Researcher: The target is protein DltD from Bacillaceae, with this sequence: MILDHLLEEVENQLVKYYCIVSEDCRYDIVVIHSERFFGKAMVVSIQNSRMVLLSHHDIADEDYWAEKLDIKSSDVTEFRNFLHLVLDKYQLTEQF

The starting design is a 64-residue minibinder: PLSEENLSLEELVRYAIRLMITMLSILKAHGPRAEELENTVRVEGVEITASMDDDGVASVEVRQ

Backbone model:
Amino acid sequence: MILDHLLEEVENQLVKYYCIVSEDCRYDIVVIHSERFFGKAMVVSIQNSRMVLLSHHDIADEDYWAEKLDIKSSDVTEFRNFLHLVLDKYQLTEQF
Amino acid sequence: PLSEENLSLEELVRYAIRLMITMLSILKAHGPRAEELENTVRVEGVEITASMDDDGVASVEVRQ
């Protein structure tokens, strides 16, 4: 018996790539969602190979994700806006 | 607000592990060269540590 289909995966994860550029820093960010993991996303910095699981409520805890993702203090405001863009649409706010 | 906590703790941990393994694979393919990738994530007081070796084999440890 030959089983050459060793990996089968249900396609219910969304992976998005982002590039965020500040004056002298570049962040290559990957965000992934699961359909069952409603309201949460795994956010990954490619540069430092660190990941953090965030919900919309976690955005206010800037010390937490900025430290995990190695976000420079001068970039925190822009990164917070980015996190709102990514996480707010998964609240089912019916914003159109 | 919407009900966003429909999952048991066990289900949350399982989905977090799936996301971590996916992201470790992406980091291995696109990130800086590293001999071993290891990350720790917390979900509802549970710590999940996952790593991936050069062959793409994942290891996962769950601590409460």

How does it sit?

Modeller: All the structures and outcomes here are computed predictions, not measurements. The binder's first helix lies across the target's strands, setting Leu19, Met20, Met23, Leu24 and Leu27 against a hydrophobic surface that includes target Ile32, Met42, Val44 and Met51. Binder Leu7, Leu12, Tyr15 and Ala16 gather around Phe37 in a target loop. The binder's first strand adds hydrogen bonds from Asn39 and nonpolar contacts from Val41 and Val43.

Researcher: With that as the baseline, what does arginine in place of Met23 do to the binder?

Modeller: It is predicted to bind far worse. Met23 rests against target Val30, Ile32, Met42, Val44 and Met51, whereas the variant has no reliable pose. Burying a charge among those nonpolar side chains is probably too costly.

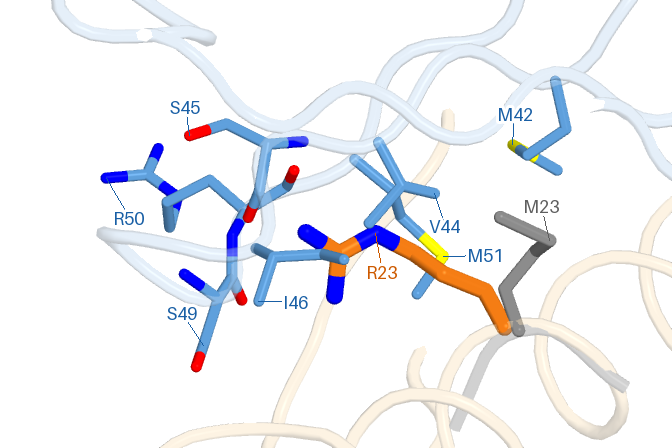
Arginine (orange) in place of binder Met23 (gray), overlaid on the earlier pose, with target residues including Met42, Val44 and Met51 in blue. Dashes in these pictures mark polar contacts in a single prediction; the description keeps to bonds found in a majority of the models.

Researcher: What about glutamate in place of Thr40, with threonine in place of Arg42?

Modeller: The pair ranks worse. In the baseline's first strand, Thr40 hydrogen-bonds through its backbone to target Lys68, and Arg42 only grazes target Leu53. The variant cannot be placed with confidence, and neither substitution can be blamed alone.

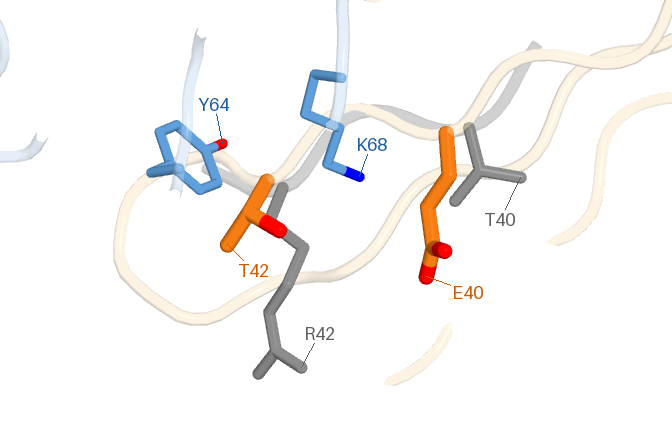
Glutamate and threonine in place of binder Thr40 and Arg42, with target Tyr64 and Lys68.

Researcher: And threonine in place of Arg18?

Modeller: That underperforms in silico, and its pose is uncertain. Arg18, on the first helix, has no consistent target partner in the baseline, so the contacts don't explain the loss.

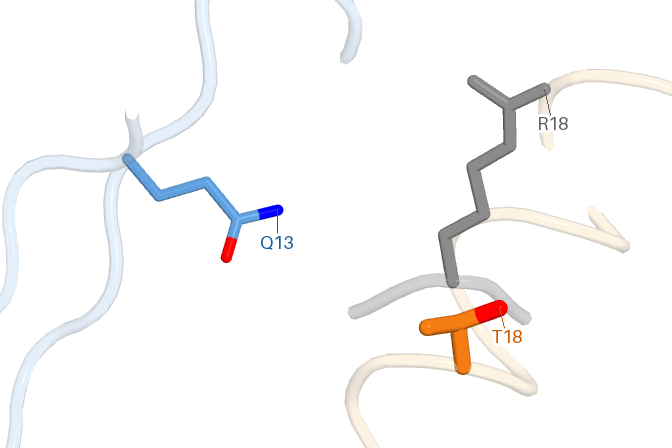
Threonine in place of binder Arg18, with target Gln13.

Researcher: How does leucine in place of Met23 fare?

Modeller: It ranks about the same, so methionine stays. Leucine still meets target Ile32, Val44 and Met51 but no longer reaches Val30 or Met42, suggesting that methionine's full reach is dispensable.

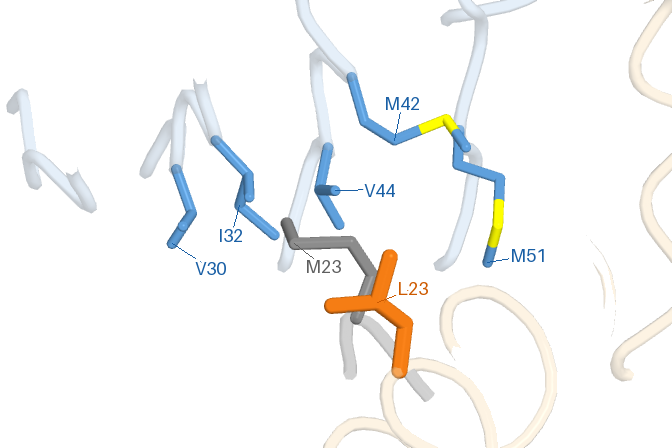
Leucine in place of binder Met23, with target Val30, Ile32, Met42, Val44 and Met51.

Researcher: Further along that helix, what about glycine in place of Leu27?

Modeller: This variant ranks far worse. Leu27 covers target Val44, Ile46 and Ser49, and without it no dependable pose emerges. Glycine offers no side chain to cover that patch and may also loosen the helix.

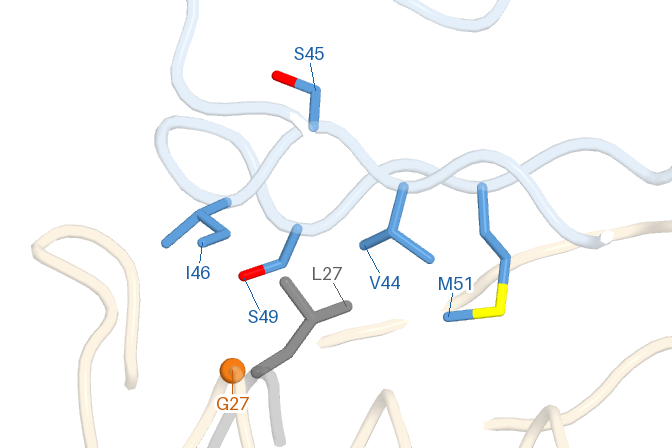
Glycine in place of binder Leu27, with target Val44, Ile46 and Ser49.

Researcher: What happens with phenylalanine in place of Ala16?

Modeller: It is predicted to bind worse. Alanine's methyl group lies against target Phe37, and a large ring may not fit there. That is an inference, since the variant's placement is unresolved.

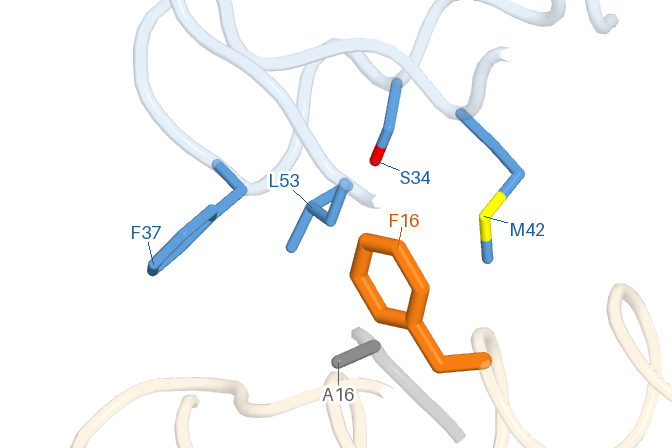
Phenylalanine in place of binder Ala16, with target Phe37, Met42 and Leu53.

Researcher: And isoleucine in place of Leu19?

Modeller: The ranking is essentially unchanged, and leucine stays. Isoleucine keeps the nonpolar contacts with target Phe37 and Met42 but loses Ile32. Binder Arg18 also comes near the similarly charged target Arg36, with no evident net cost.

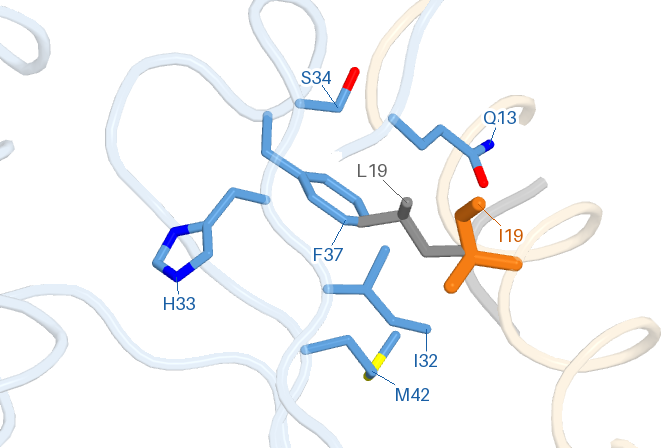
Isoleucine in place of binder Leu19, with target Ile32, Phe37 and Met42.

Researcher: What does phenylalanine in place of Leu37 do?

Modeller: It underperforms badly in silico, leaving no trustworthy pose. Leu37 sits in a binder loop and merely brushes target Ser49, too little contact to account for so large a drop.

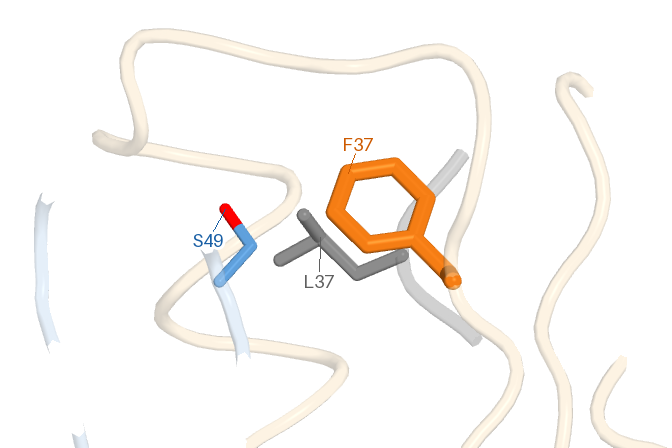
Phenylalanine in place of binder Leu37, with target Ser49.

Researcher: How about leucine in place of Tyr15, together with alanine in place of Asn39?

Modeller: Together they rank worse, with an uncertain pose. Tyr15 lies against target Arg36 and Phe37. Asn39 touches target Arg50 and Met51 and hydrogen-bonds to the backbone of Ser49 and Met51. Alanine's side chain cannot make those bonds, though either substitution could contribute to the loss.

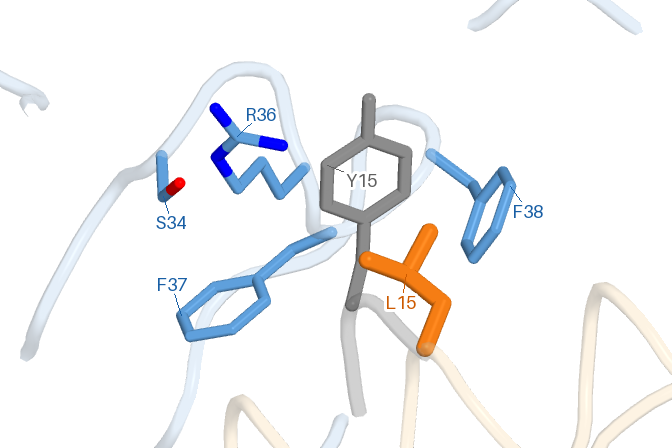
Leucine in place of binder Tyr15, with target Arg36 and Phe37.

Researcher: And threonine in place of Leu19?

Modeller: It is predicted to bind better and becomes the baseline. Threonine retains the contacts with target Ile32, Phe37 and Met42 and adds a hydrogen bond to Gln13, so its methyl and hydroxyl may suit this border between nonpolar and polar surface. The pose also shifts. Binder Ser8, Leu9 and Glu11 now meet target Phe38, Phe96 and Arg36, respectively, while binder Tyr15, Met23 and Leu27 leave target Phe37, Val30 and Val44.

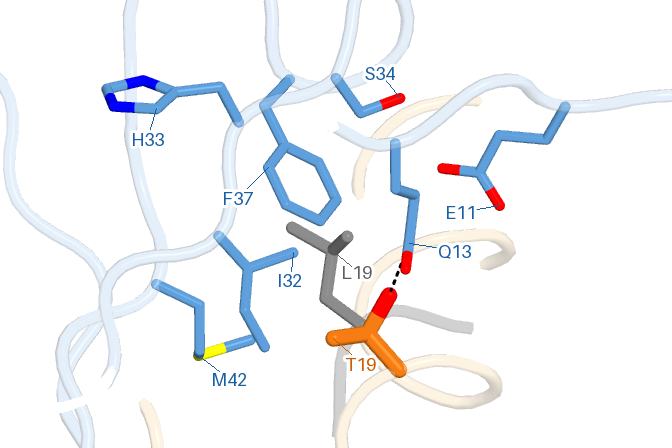
Threonine in place of binder Leu19, with target Gln13, Ile32, Phe37 and Met42.

Researcher: With Thr19 carried forward, what does leucine in place of Tyr15 do alone?

Modeller: It ranks worse. Leucine keeps tyrosine's contacts with target Glu11 and Arg36 and adds Phe37, while binder Arg18 and Glu44 gain salt bridges to target Glu11 and Lys40. However, binder Leu9, Glu11 and Leu12 lose touch with target Phe96, Phe38 and Leu53, respectively, which may outweigh those gains.

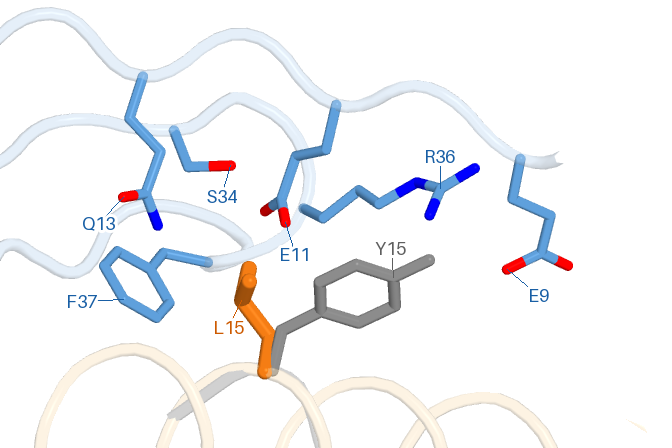
Leucine in place of binder Tyr15, with target Glu11, Arg36 and Phe37.

Researcher: What about alanine in place of Met23?

Modeller: It outperforms the baseline in silico and is carried forward. Alanine gives up target Ile32 but still touches Val44 and Met51. The binder repositions, shedding the contacts its Ser8, Leu9 and Glu11 had gained. In exchange, its Tyr15 and Leu27 recover target Phe37 and Val44, and its Ile26 meets target Val30. A small nonpolar side chain may let the neighbouring helix residues settle more snugly.

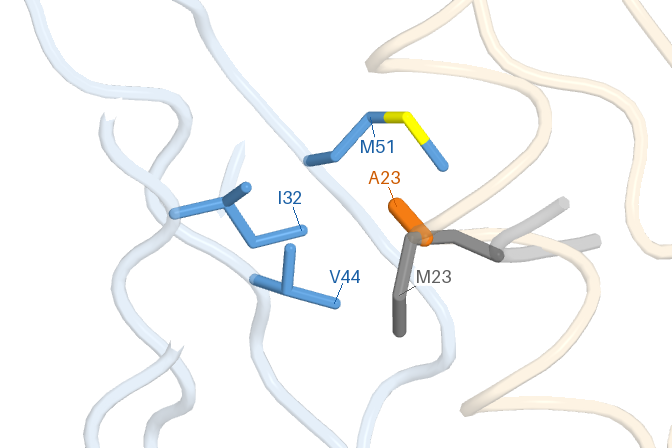
Alanine in place of binder Met23, with target Ile32, Val44 and Met51.

Researcher: On that baseline, how do isoleucine in place of Glu4 and glutamate in place of Val41 fare?

Modeller: The variant is predicted to bind far worse. Binder position 4 touches target Phe38 either way. Val41 lies against target Met42, Met51 and Leu53, whereas glutamate contacts Val52 and Leu53, hydrogen-bonds to the Leu53 backbone and forms a salt bridge with Lys68. Binder Met20 trades target Met51 for Met42, and binder Asn39 loses its bond to target Ser49 and its contact with Arg50. A charge disrupting the hydrophobic patch is plausible, but the two effects aren't separated.

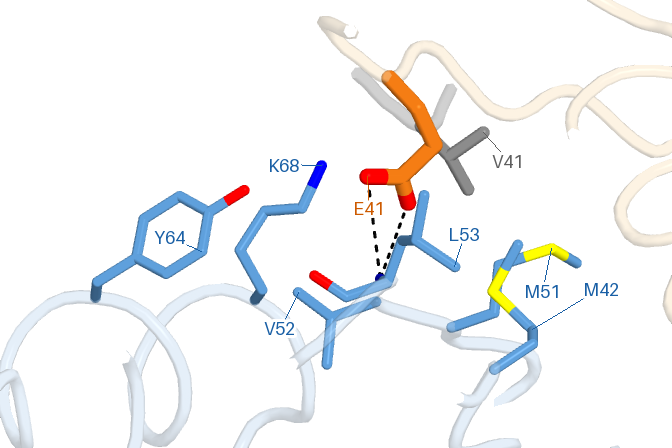
Glutamate in place of binder Val41, with target Met42, Met51, Leu53 and Lys68.

Researcher: What does phenylalanine in place of Ala16 do with Thr19 and Ala23 present?

Modeller: Here it ranks far worse. The ring keeps target Phe37 and reaches Leu53, but binder Leu12 loses its own contact with Phe37. Crowding would fit both results for this substitution.

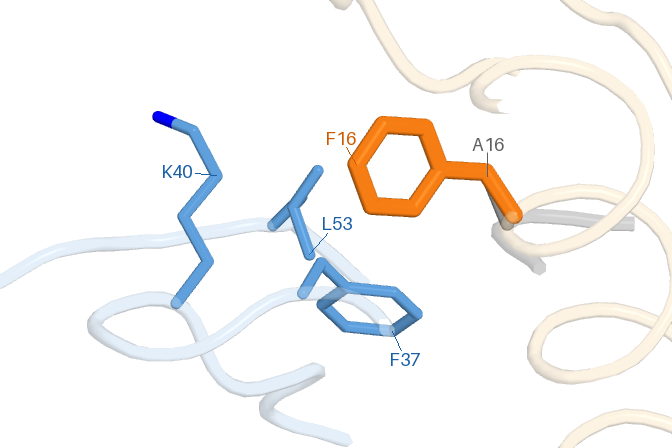
Phenylalanine in place of binder Ala16, with target Phe37, Lys40 and Leu53.

Researcher: And aspartate in place of Glu4, with methionine in place of Thr22?

Modeller: They come out roughly level with the baseline, and neither is kept. The shorter aspartate loses target Phe38. Methionine preserves threonine's contact with target Ile32 but not its hydrogen bond to Gln13, while binder Tyr15 picks up target Ser34. These changes may be minor or may offset each other.

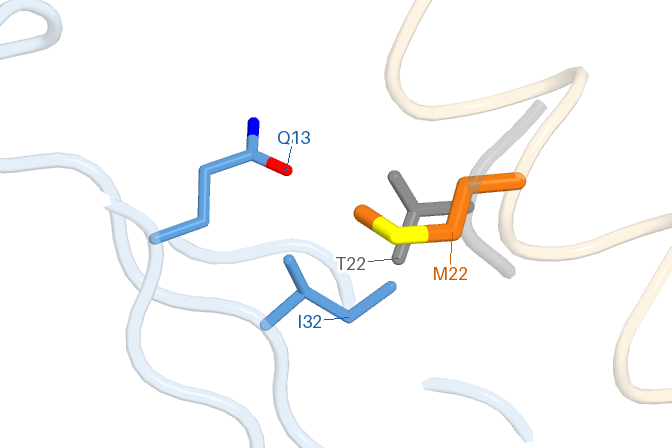
Methionine in place of binder Thr22, with target Gln13 and Ile32.

Researcher: How about aspartate in place of Tyr15?

Modeller: Predicted binding is about the same, so tyrosine stays. Its ring touches target Glu11, Arg36 and Phe37. Aspartate keeps Phe37 and hydrogen-bonds to target Ser34, perhaps compensating for a negative charge near that Glu11. An aromatic ring seems unnecessary on this baseline.

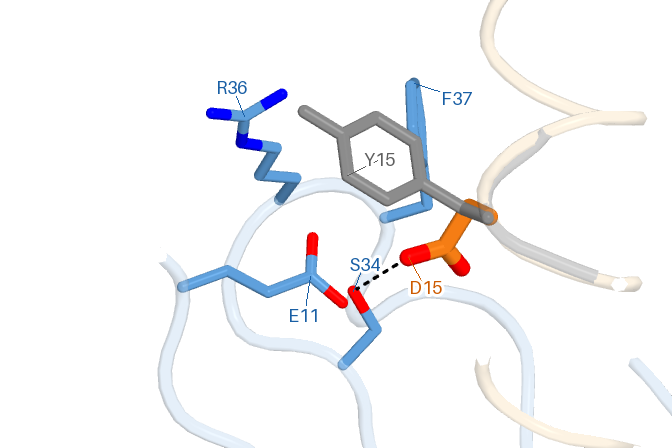
Aspartate in place of binder Tyr15, with target Glu11, Ser34, Arg36 and Phe37.

Researcher: And aspartate in place of Arg42?

Modeller: It too ranks about the same and is not adopted. Arginine skims target Leu53 and Tyr64, and aspartate skims only Tyr64, while binder Leu12 gains a contact with target Lys40. So peripheral a position apparently tolerates either charge.

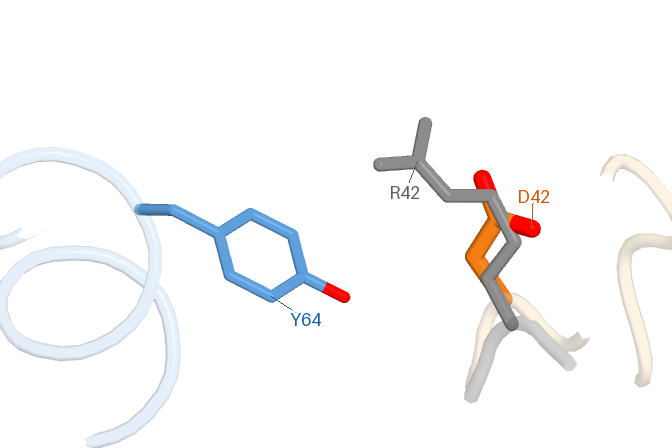
Aspartate in place of binder Arg42, with target Tyr64.

Researcher: What about glutamine in place of Leu12, with lysine in place of Pro32?

Modeller: The pair ranks better, and both are kept. Glutamine rests on target Phe37 as leucine does. In the binder's loop, Pro32 simply touches target Gln47, whereas lysine hydrogen-bonds to the backbone of Ile46 and Gln47 and contacts Ser49. Binder Leu7 also gains target Phe37, and the backbone of binder Glu36 bonds to target Ser49. Lysine can donate hydrogen bonds where proline cannot, which may help, but neither substitution can take sole credit.

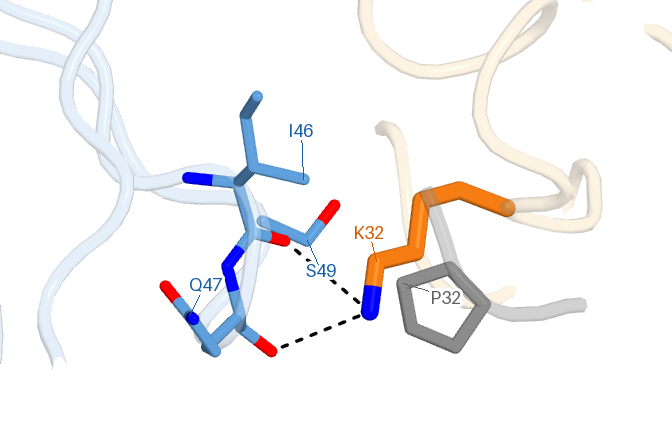
Lysine in place of binder Pro32, with the earlier binder overlaid on the new pose beside target Ile46, Gln47 and Ser49.

Researcher: Which design ranks best overall?

Modeller: The one carrying Gln12, Thr19, Ala23 and Lys32. It is predicted to bind far better than the start, with a confidently modelled interface. Its sequence is: PLSEENLSLEEQVRYAIRTMITALSILKAHGKRAEELENTVRVEGVEITASMDDDGVASVEVRQ

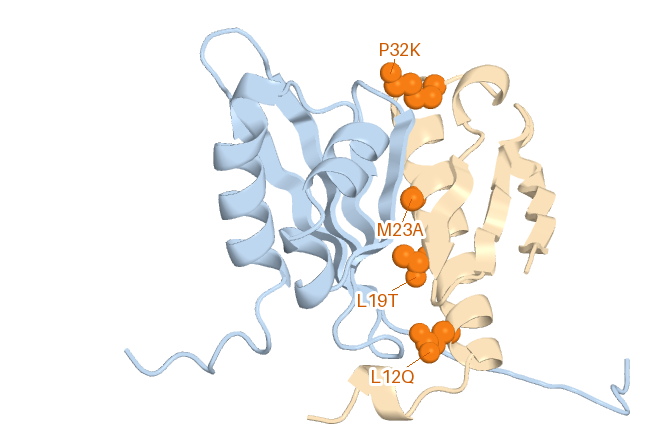
The whole final complex, with the target pale blue, the binder pale orange and the side chains that differ from the start as orange spheres.

Researcher: So what does this target want from a binder?

Modeller: The predictions favor a nonpolar core. Binder Met20, Ala23, Leu24 and Val41 surround target Met51, with binder Ile26 on target Val30, Leu27 on target Val44 and Ile46, and Val43 on target Leu53. Small side chains do well along the helix, namely alanine at 16 and 23 and threonine at 19, although Thr19's hydrogen bond is absent from the final model.

Around that core, they favor binder Leu7, Gln12 and Tyr15 against target Phe37, plus polar groups at the rim. Binder Lys32, Asn39 and the Glu36 backbone hydrogen-bond along the target stretch from Ile46 to Met51. Binder Thr22 bonds to target Gln13, and binder Arg18 pairs with target Glu9 and Glu11.

They disfavor arginine at binder position 23, glycine at 27, phenylalanine at 16 or 37, threonine at 18 and leucine at 15. Glutamate at 41 and alanine at 39 also look risky, though each appears only alongside another substitution.